The target is a cell wall hydrolase from Herbiconiux daphne, possibly just one domain of it.

Target sequence: MAYIYLLLSMALTIYDEAGGQGTQAMSFVADTVINRVHNPRFPNTVDGVIYQRGQFAWTSKYRHKSTEDLNHAKQIMIRRKERHQSPIIWIQAIDIASKSLAHDYTPKTHELYFSTKTIKAHSYSYKHHSKHKR

Starting minibinder sequence: MPKKLKVTVKIPKDKVKDDVIIVVSVIGKDGTKQYRAKVIELSELEDEVEVELEYQNGILDNIEKVEVEVYSLNFLGAKLSKLKGKAKYELLD

This is the structural model for those sequences.
């Protein structure tokens, strides 16, 4: 499989699930995908995890996984979010995707699942995730 | 032991209509591969661009091959085009 297809698939997943929530939340989504790849209860490839039926909402319209469909999905997501988001969010999604797809990447988190609540918990700075009492 | 690769890529700027994705793959002599990518915004694009990419686990000590691919999202993402260009690289500390 061509790397660019995999890169765009991961970046779109990150962008759709956590775009605009900060790079820690975006990395948490990427880590969850990678954790699934290494867990025997899930598909053992990144594209298998991303396109697993019912897992990532953006994939429901793009079952054929062509690069044309990925470009169209990117434009739809950007239009919905760009009203109040910098183009930097897409650049961040690509950067995080490229790092997470490295053969030797070690996830920082170990979750196999996420929700709006857990993404939001990662969306704040280290002060919201600190173990210190205030 | 070098952990960074500096890649210089010549891009035909007059043929680019959108942001550019530069993918740099390092293939080690043991068959392992590490991929890195950078996005260059159209507004910052020049005919020659320079990117620095960090690699892990000493792969840069045992390079078999470096591959550079350049992609552009022409016509606002109507298609992804692989651009033909020339690239060179050097190892950094």
């Amino acid at each position: 499989m061509a790397y660019i297809y995999l890169l765009l698939s991961m970046a779109l997943t990150i962008y759709d699930e956590a775009g605009g929530q900060g790079t820690q939340a975006m990395s948490f989504v990427a880590d969850t995908v990678i954790n699934r790849v290494h867990n025997p209860r899930f598909p053992n490839t990144v594209d298998g995890v991303i396109y697993q039926r019912g897992q990532f909402a953006w994939t429901s319209k793009y079952r054929h996984k062509s690069t044309e469909d990925l470009n169209h999905a990117k434009q739809i997501m950007i239009r919905r979010k760009e009203r109040h988001q910098s183009p930097i969010i897409w650049i961040q999604a690509i950067d995080i995707a490229s790092k997470s797809l490295a053969h030797d990447y070690t996830p920082k988190t170990h979750e196999l699942y996420f929700s709006t609540k857990t993404i939001k918990a990662h969306s704040y700075s280290y002060k919201h995730h600190s173990k210190h009492k205030r | 032991m070098p952990k960074k690769l500096k890649v210089t890529v010549k891009i035909p700027k007059d043929k680019v209509k959108d942001d550019v994705i530069i993918v740099v793959s390092v293939i080690g002599k043991d068959g392992t591969k590490q991929y890195r990518a950078k996005v260059i915004e159209l507004s910052e694009l020049e005919d020659e661009v320079e990117v620095e990419l960090e690699y892990q686990n000493g792969i840069l000590d045992n390079i078999e091959k470096v591959e550079v691919e350049v992609y552009s999202l022409n016509f606002l993402g109507a298609k992804l085009s692989k651009l033909k260009g020339k690239a060179k690289y050097e190892l950094l500390d």

All structures and binding outcomes here are computational predictions, not measurements.

The first variant is L73F/L76K. Binder L73 rests against target N71, while L76 sits in a loop with no lasting contact. If we introduce this pair, what we see is tighter predicted binding, so it becomes the incumbent, the design to beat. F73 keeps target N71 and reaches L8 and K74, while K76 stays unengaged. Binder Y35 also gains target L101 and A102, and the A37 backbone hydrogen-bonds to target S98. The larger ring probably helps, though it isn't tested alone.

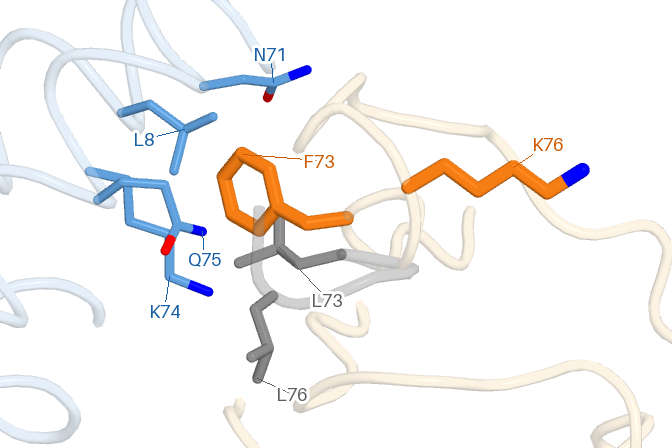
L73F/L76K near target L8, N71, K74 and Q75, with old side chains gray, new ones orange and target residues blue. Here and below, any dashes link polar atoms that lie close in one sampled model; some don't hold up in repeat predictions, and the text doesn't count them.

Next is A37E/A78Q. Binder A37, on strand 3, makes that backbone bond to target S98, and A78 grazes target N71. In this variant, the predicted bond with the target is far weaker than in the incumbent. No reliable placement emerges, but glutamate may be too large and polar for position 37.

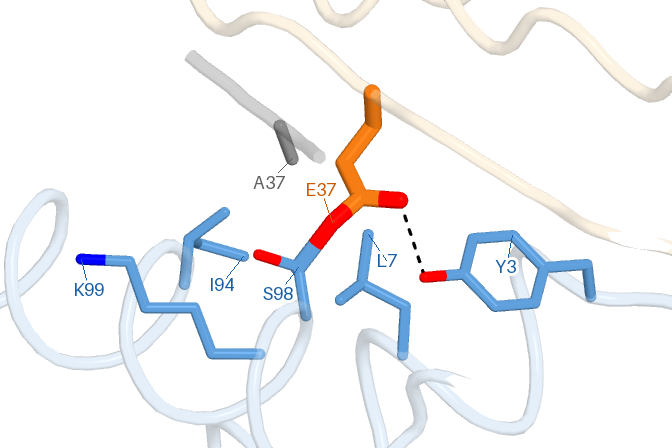
A37E with target Y3, L7, I94, S98 and K99.

D18E/A37F changes the same alanine along with binder D18, which forms a salt bridge to target K74. For this variant, the interface is predicted to bind much worse. The complex is too uncertain to interpret. Since glutamate keeps the charge at 18, crowding at 37 is the likelier suspect.

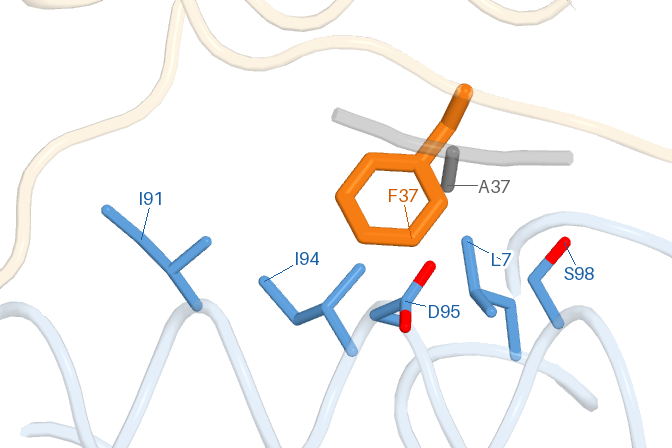
A37F with target L7, I91, I94, D95 and S98.

Y35F/Y71L alters two binder tyrosines: Y35 lies against target Y3, L101 and A102, and Y71 against I4. Following these replacements, predicted binding is sharply reduced. Without a dependable binding mode, we can't tell whether the missing hydroxyl at 35 or the missing ring at 71 matters more.

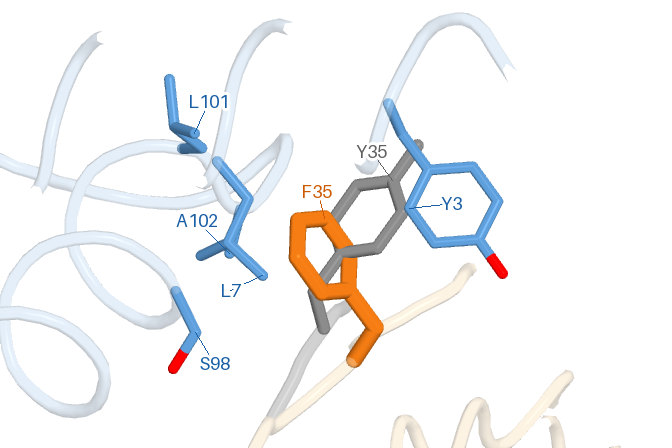
Y35F with target Y3, L7, S98, L101 and A102.

In R36L/N57F, binder R36 gives up a contact with target K99, and N57 a hydrogen bond to target D104. Relative to the incumbent, the pair leaves the predicted association about the same, and it isn't kept. L36 only skims target Y3, S98 and A102, and F57 finds no partner. Other bonds to target H103 and D104 disappear, while binder A37 gains target L7 and F75 gains Q75. Those polar links may be dispensable, or the gains may offset them.

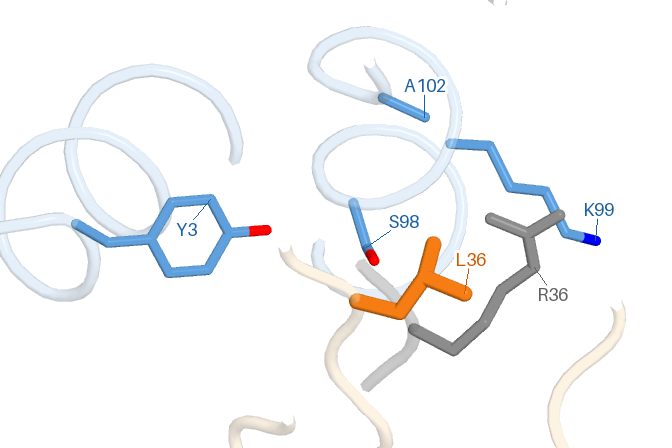
R36L with target Y3, S98, K99 and A102.

V23M/Y71Q replaces the binder residues that sit against target Y3 and I4, respectively. If we introduce it, what we see is far looser predicted binding. The binder has no convincing position on the target. A longer chain at 23 and a polar one at 71 could each disturb this hydrophobic patch.

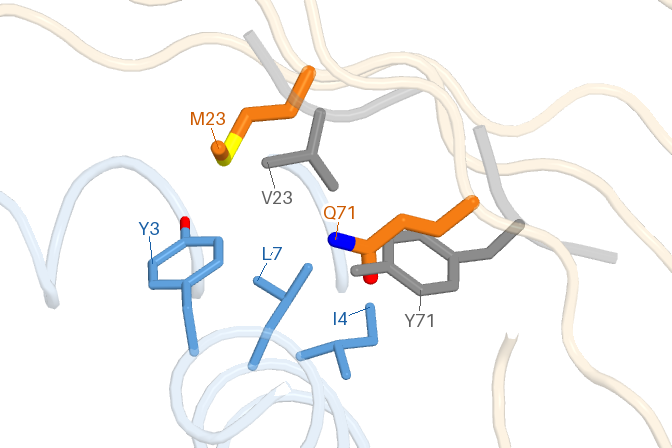
V23M/Y71Q with target Y3, I4 and L7.

A37M/A78L puts larger hydrophobic groups on the binder alanines beside target S98 and N71. In this variant, the modelled bond is much weaker than in the incumbent, again without a trustworthy placement. Acidic, aromatic and flexible nonpolar residues have now all fared badly at 37, suggesting limited room, though each came with another replacement.

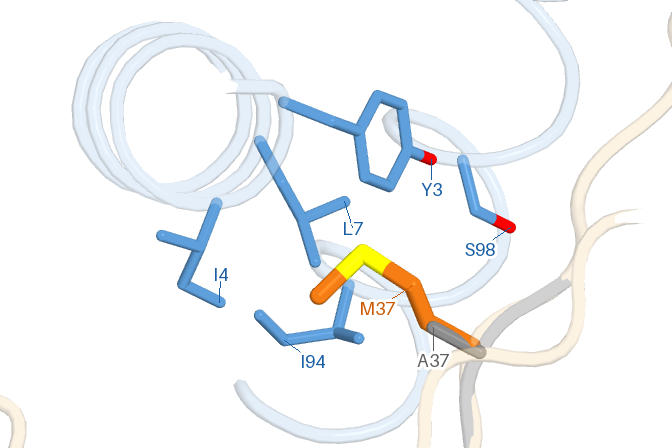
A37M laid onto the earlier design's pose, with target Y3, I4, L7, I94 and S98.

Y71E/F73S removes two rings from binder strand 5: Y71 touches target I4, and F73 touches L8, N71 and K74. For this variant, the interface is predicted to bind far worse. E71 still meets target I4, and S73 keeps N71 and hydrogen-bonds to Q75, but loses L8 and K74. The new bond probably can't repay the lost hydrophobic surface.

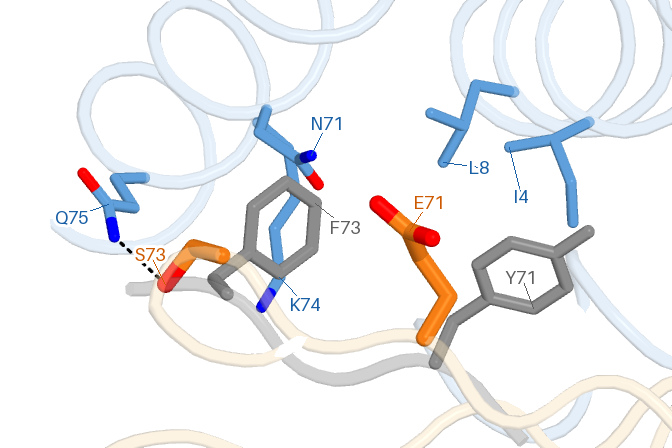
Y71E/F73S with target I4, L8, N71, K74 and Q75.

Y35W/K79R changes binder Y35, against target Y3, L101 and A102, and K79, which brushes target N71. Following these replacements, predicted binding is greatly reduced. W35 keeps the same partners and R79 has no consistent contact, so the contacts don't explain a drop this large.

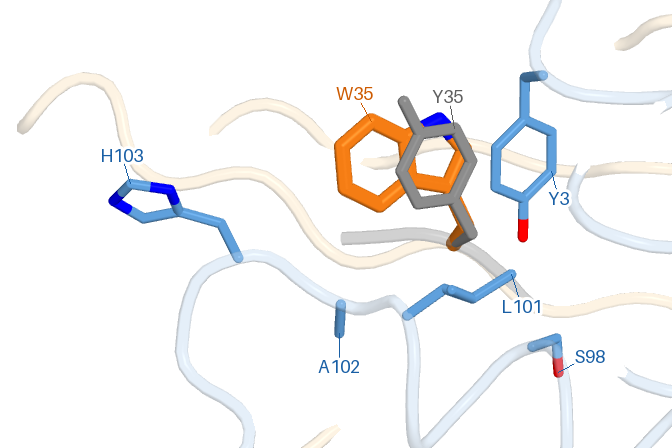
Y35W with target Y3, S98, L101, A102 and H103.

K33R/Y35V/R36I reworks binder strand 3, where K33 pairs backbone to backbone with target H103, Y35 covers Y3, L101 and A102, and R36 touches K99. Relative to the incumbent, it weakens the predicted association. R33 disengages, V35 retains only target Y3, and I36 just reaches S98. Gains elsewhere, including a salt bridge from binder K38 to target D95, apparently don't compensate.

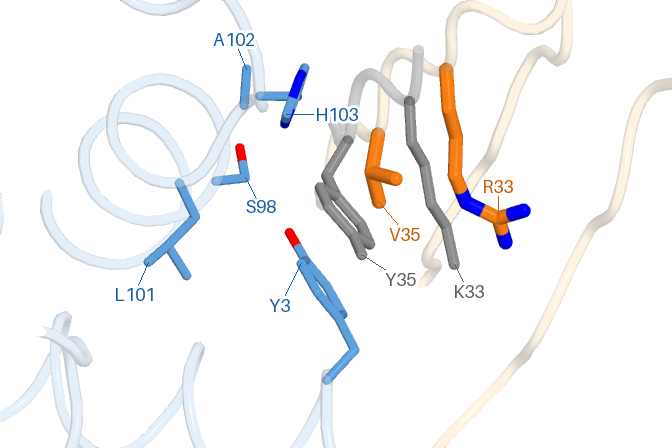
K33R and Y35V with target Y3, S98, L101, A102 and H103.

G77K/K88S changes a binder loop glycine and a strand 7 lysine, neither in regular contact with the target. If we introduce it, what we see is tighter predicted binding, making this the incumbent. K77 only grazes target K74, and S88 touches nothing. However, the binder shifts: F73 trades target N71 for W90, and F75 gains Y15 and W90. The benefit may be indirect, coming from this aromatic packing.

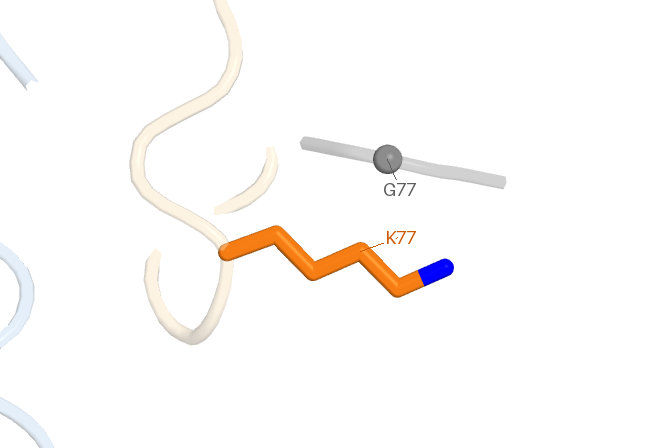
G77K, with the old binder laid onto the new pose and no target residue close enough to draw.

In D19M/Y35H/E41K, binder D19 starts without a stable partner, Y35 now touches only target Y3, and E41 lies against I91. In this variant, the predicted bond is stronger than in the incumbent, so all three replacements carry forward. M19 settles against target W90 and I91, H35 keeps Y3, and K41 largely lets go of I91. The binder shifts again, and Q56 takes over from N57 in bonding to target D104, while A37 loses its bond to target S98. Methionine covering a hydrophobic patch is a plausible reason, but nothing isolates it.

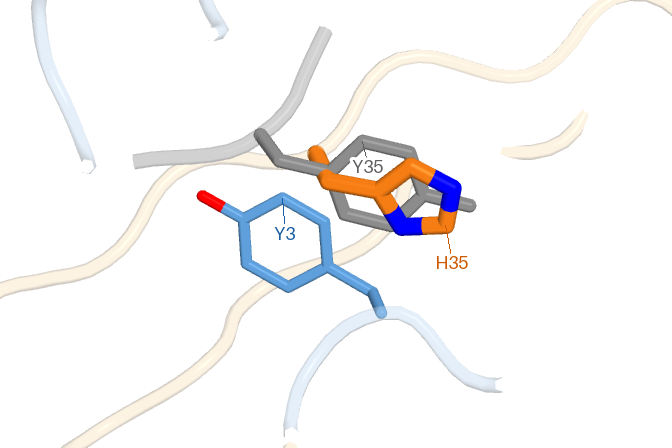
Y35H with target Y3.

F73S/F75M/L80M changes binder F73, against target W90; F75, against Q85, S86, P87 and W90; and L80, against I4 and L8. For this variant, the interface is predicted to bind much worse. S73 loses target W90, M75 touches I78, P87 and W90, and M80 adds N71 to its old partners. Removing both rings around the tryptophan is the likely cost.

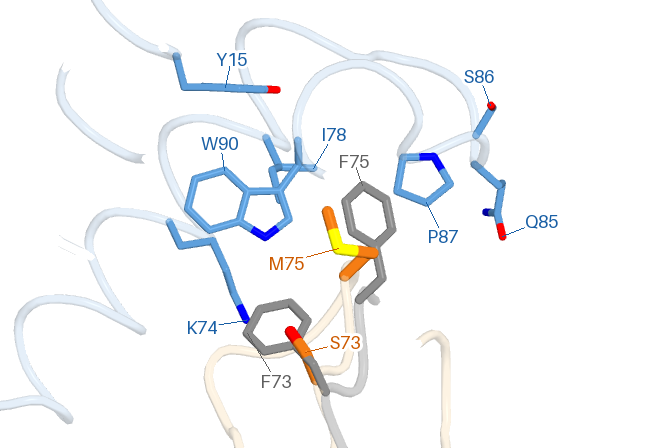
F73S and F75M with target Y15, K74, I78, Q85, S86, P87 and W90.

Next comes R36V/A78P/L80F. Binder R36 lightly brushes target Y3 and A102 through D104, A78 touches K74, and L80 meets I4 and L8. Following these replacements, predicted binding is reduced. V36 skims target S98, P78 adds Q75, and F80 keeps the same partners. The contacts offer no clear explanation, although proline could strain the binder's strand.

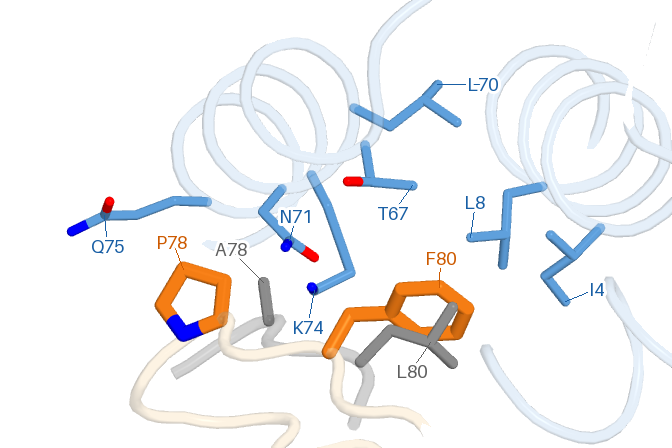
A78P and L80F with target I4, L8, T67, L70, N71, K74 and Q75.

A37N/N57T/F73L replaces binder A37, loosely beside target Y3, L7 and S98; N57, grazing H103; and F73, against W90. Relative to the incumbent, it greatly weakens the predicted association. N37 hydrogen-bonds to target Y3 and S98, T57 disengages, and L73 touches M77 and W90. Despite the new bonds, the result fits a preference for a small residue at 37 and a ring at 73.

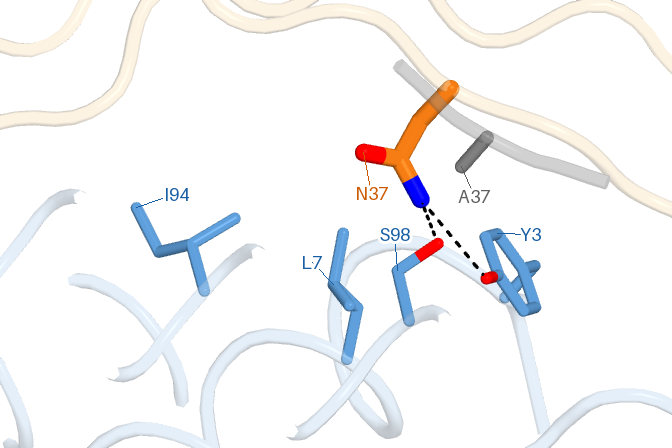
A37N with target Y3, L7, I94 and S98.

I21M/H35Y changes binder I21, in slight contact with target I4, L7, L8 and I94, and H35, against Y3. If we introduce it, what we see is far looser predicted binding. M21 presses against target I4 and L7, and Y35 keeps Y3, but binder M19 loses target W90 and V39 loses I91. Either larger side chain might push the binder out of position.

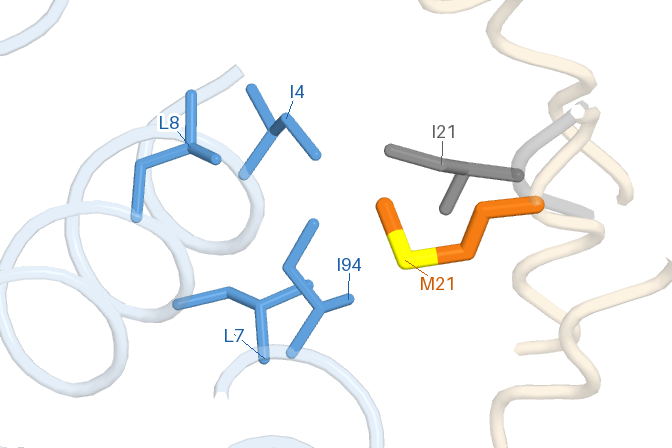
I21M with target I4, L7, L8 and I94.

The best design is therefore D19M/Y35H/E41K/L73F/L76K/G77K/K88S, predicted to bind far better than the start, with a confidently modelled interface.

Final sequence: MPKKLKVTVKIPKDKVKDMVIIVVSVIGKDGTKQHRAKVIKLSELEDEVEVELEYQNGILDNIEKVEVEVYSFNFKKAKLSKLKGKASYELLD

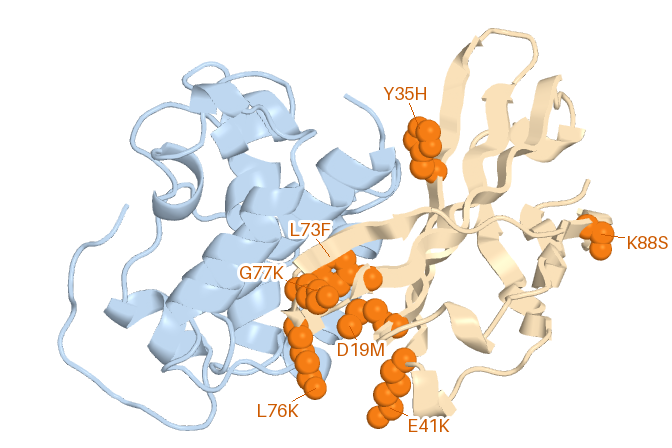
The final complex, with the target pale blue, the binder pale orange and side chains that differ from the start as orange spheres.

For this target, the predictions favor hydrophobic coverage of two helical patches. At target Y3, I4 and L8, they favor binder V23, H35, the Y71 ring and L80. Around target P87, W90, I91 and I94, they favor aromatic F73 and F75 with nonpolar M19 and V39. Binder A78 against target K74 and the Q56 hydrogen bond to target D104 complete the interface.

They argue against enlarging binder A37, removing the rings at 71, 73 or 75, or trading hydrophobic packing for extra hydrogen bonds. Bulkier residues at 21, 23 and 80 also appear only in poorer variants. Since replacements always came in groups, these preferences are inferences, best supported at 37, 71 and 73, where several different residues fared badly.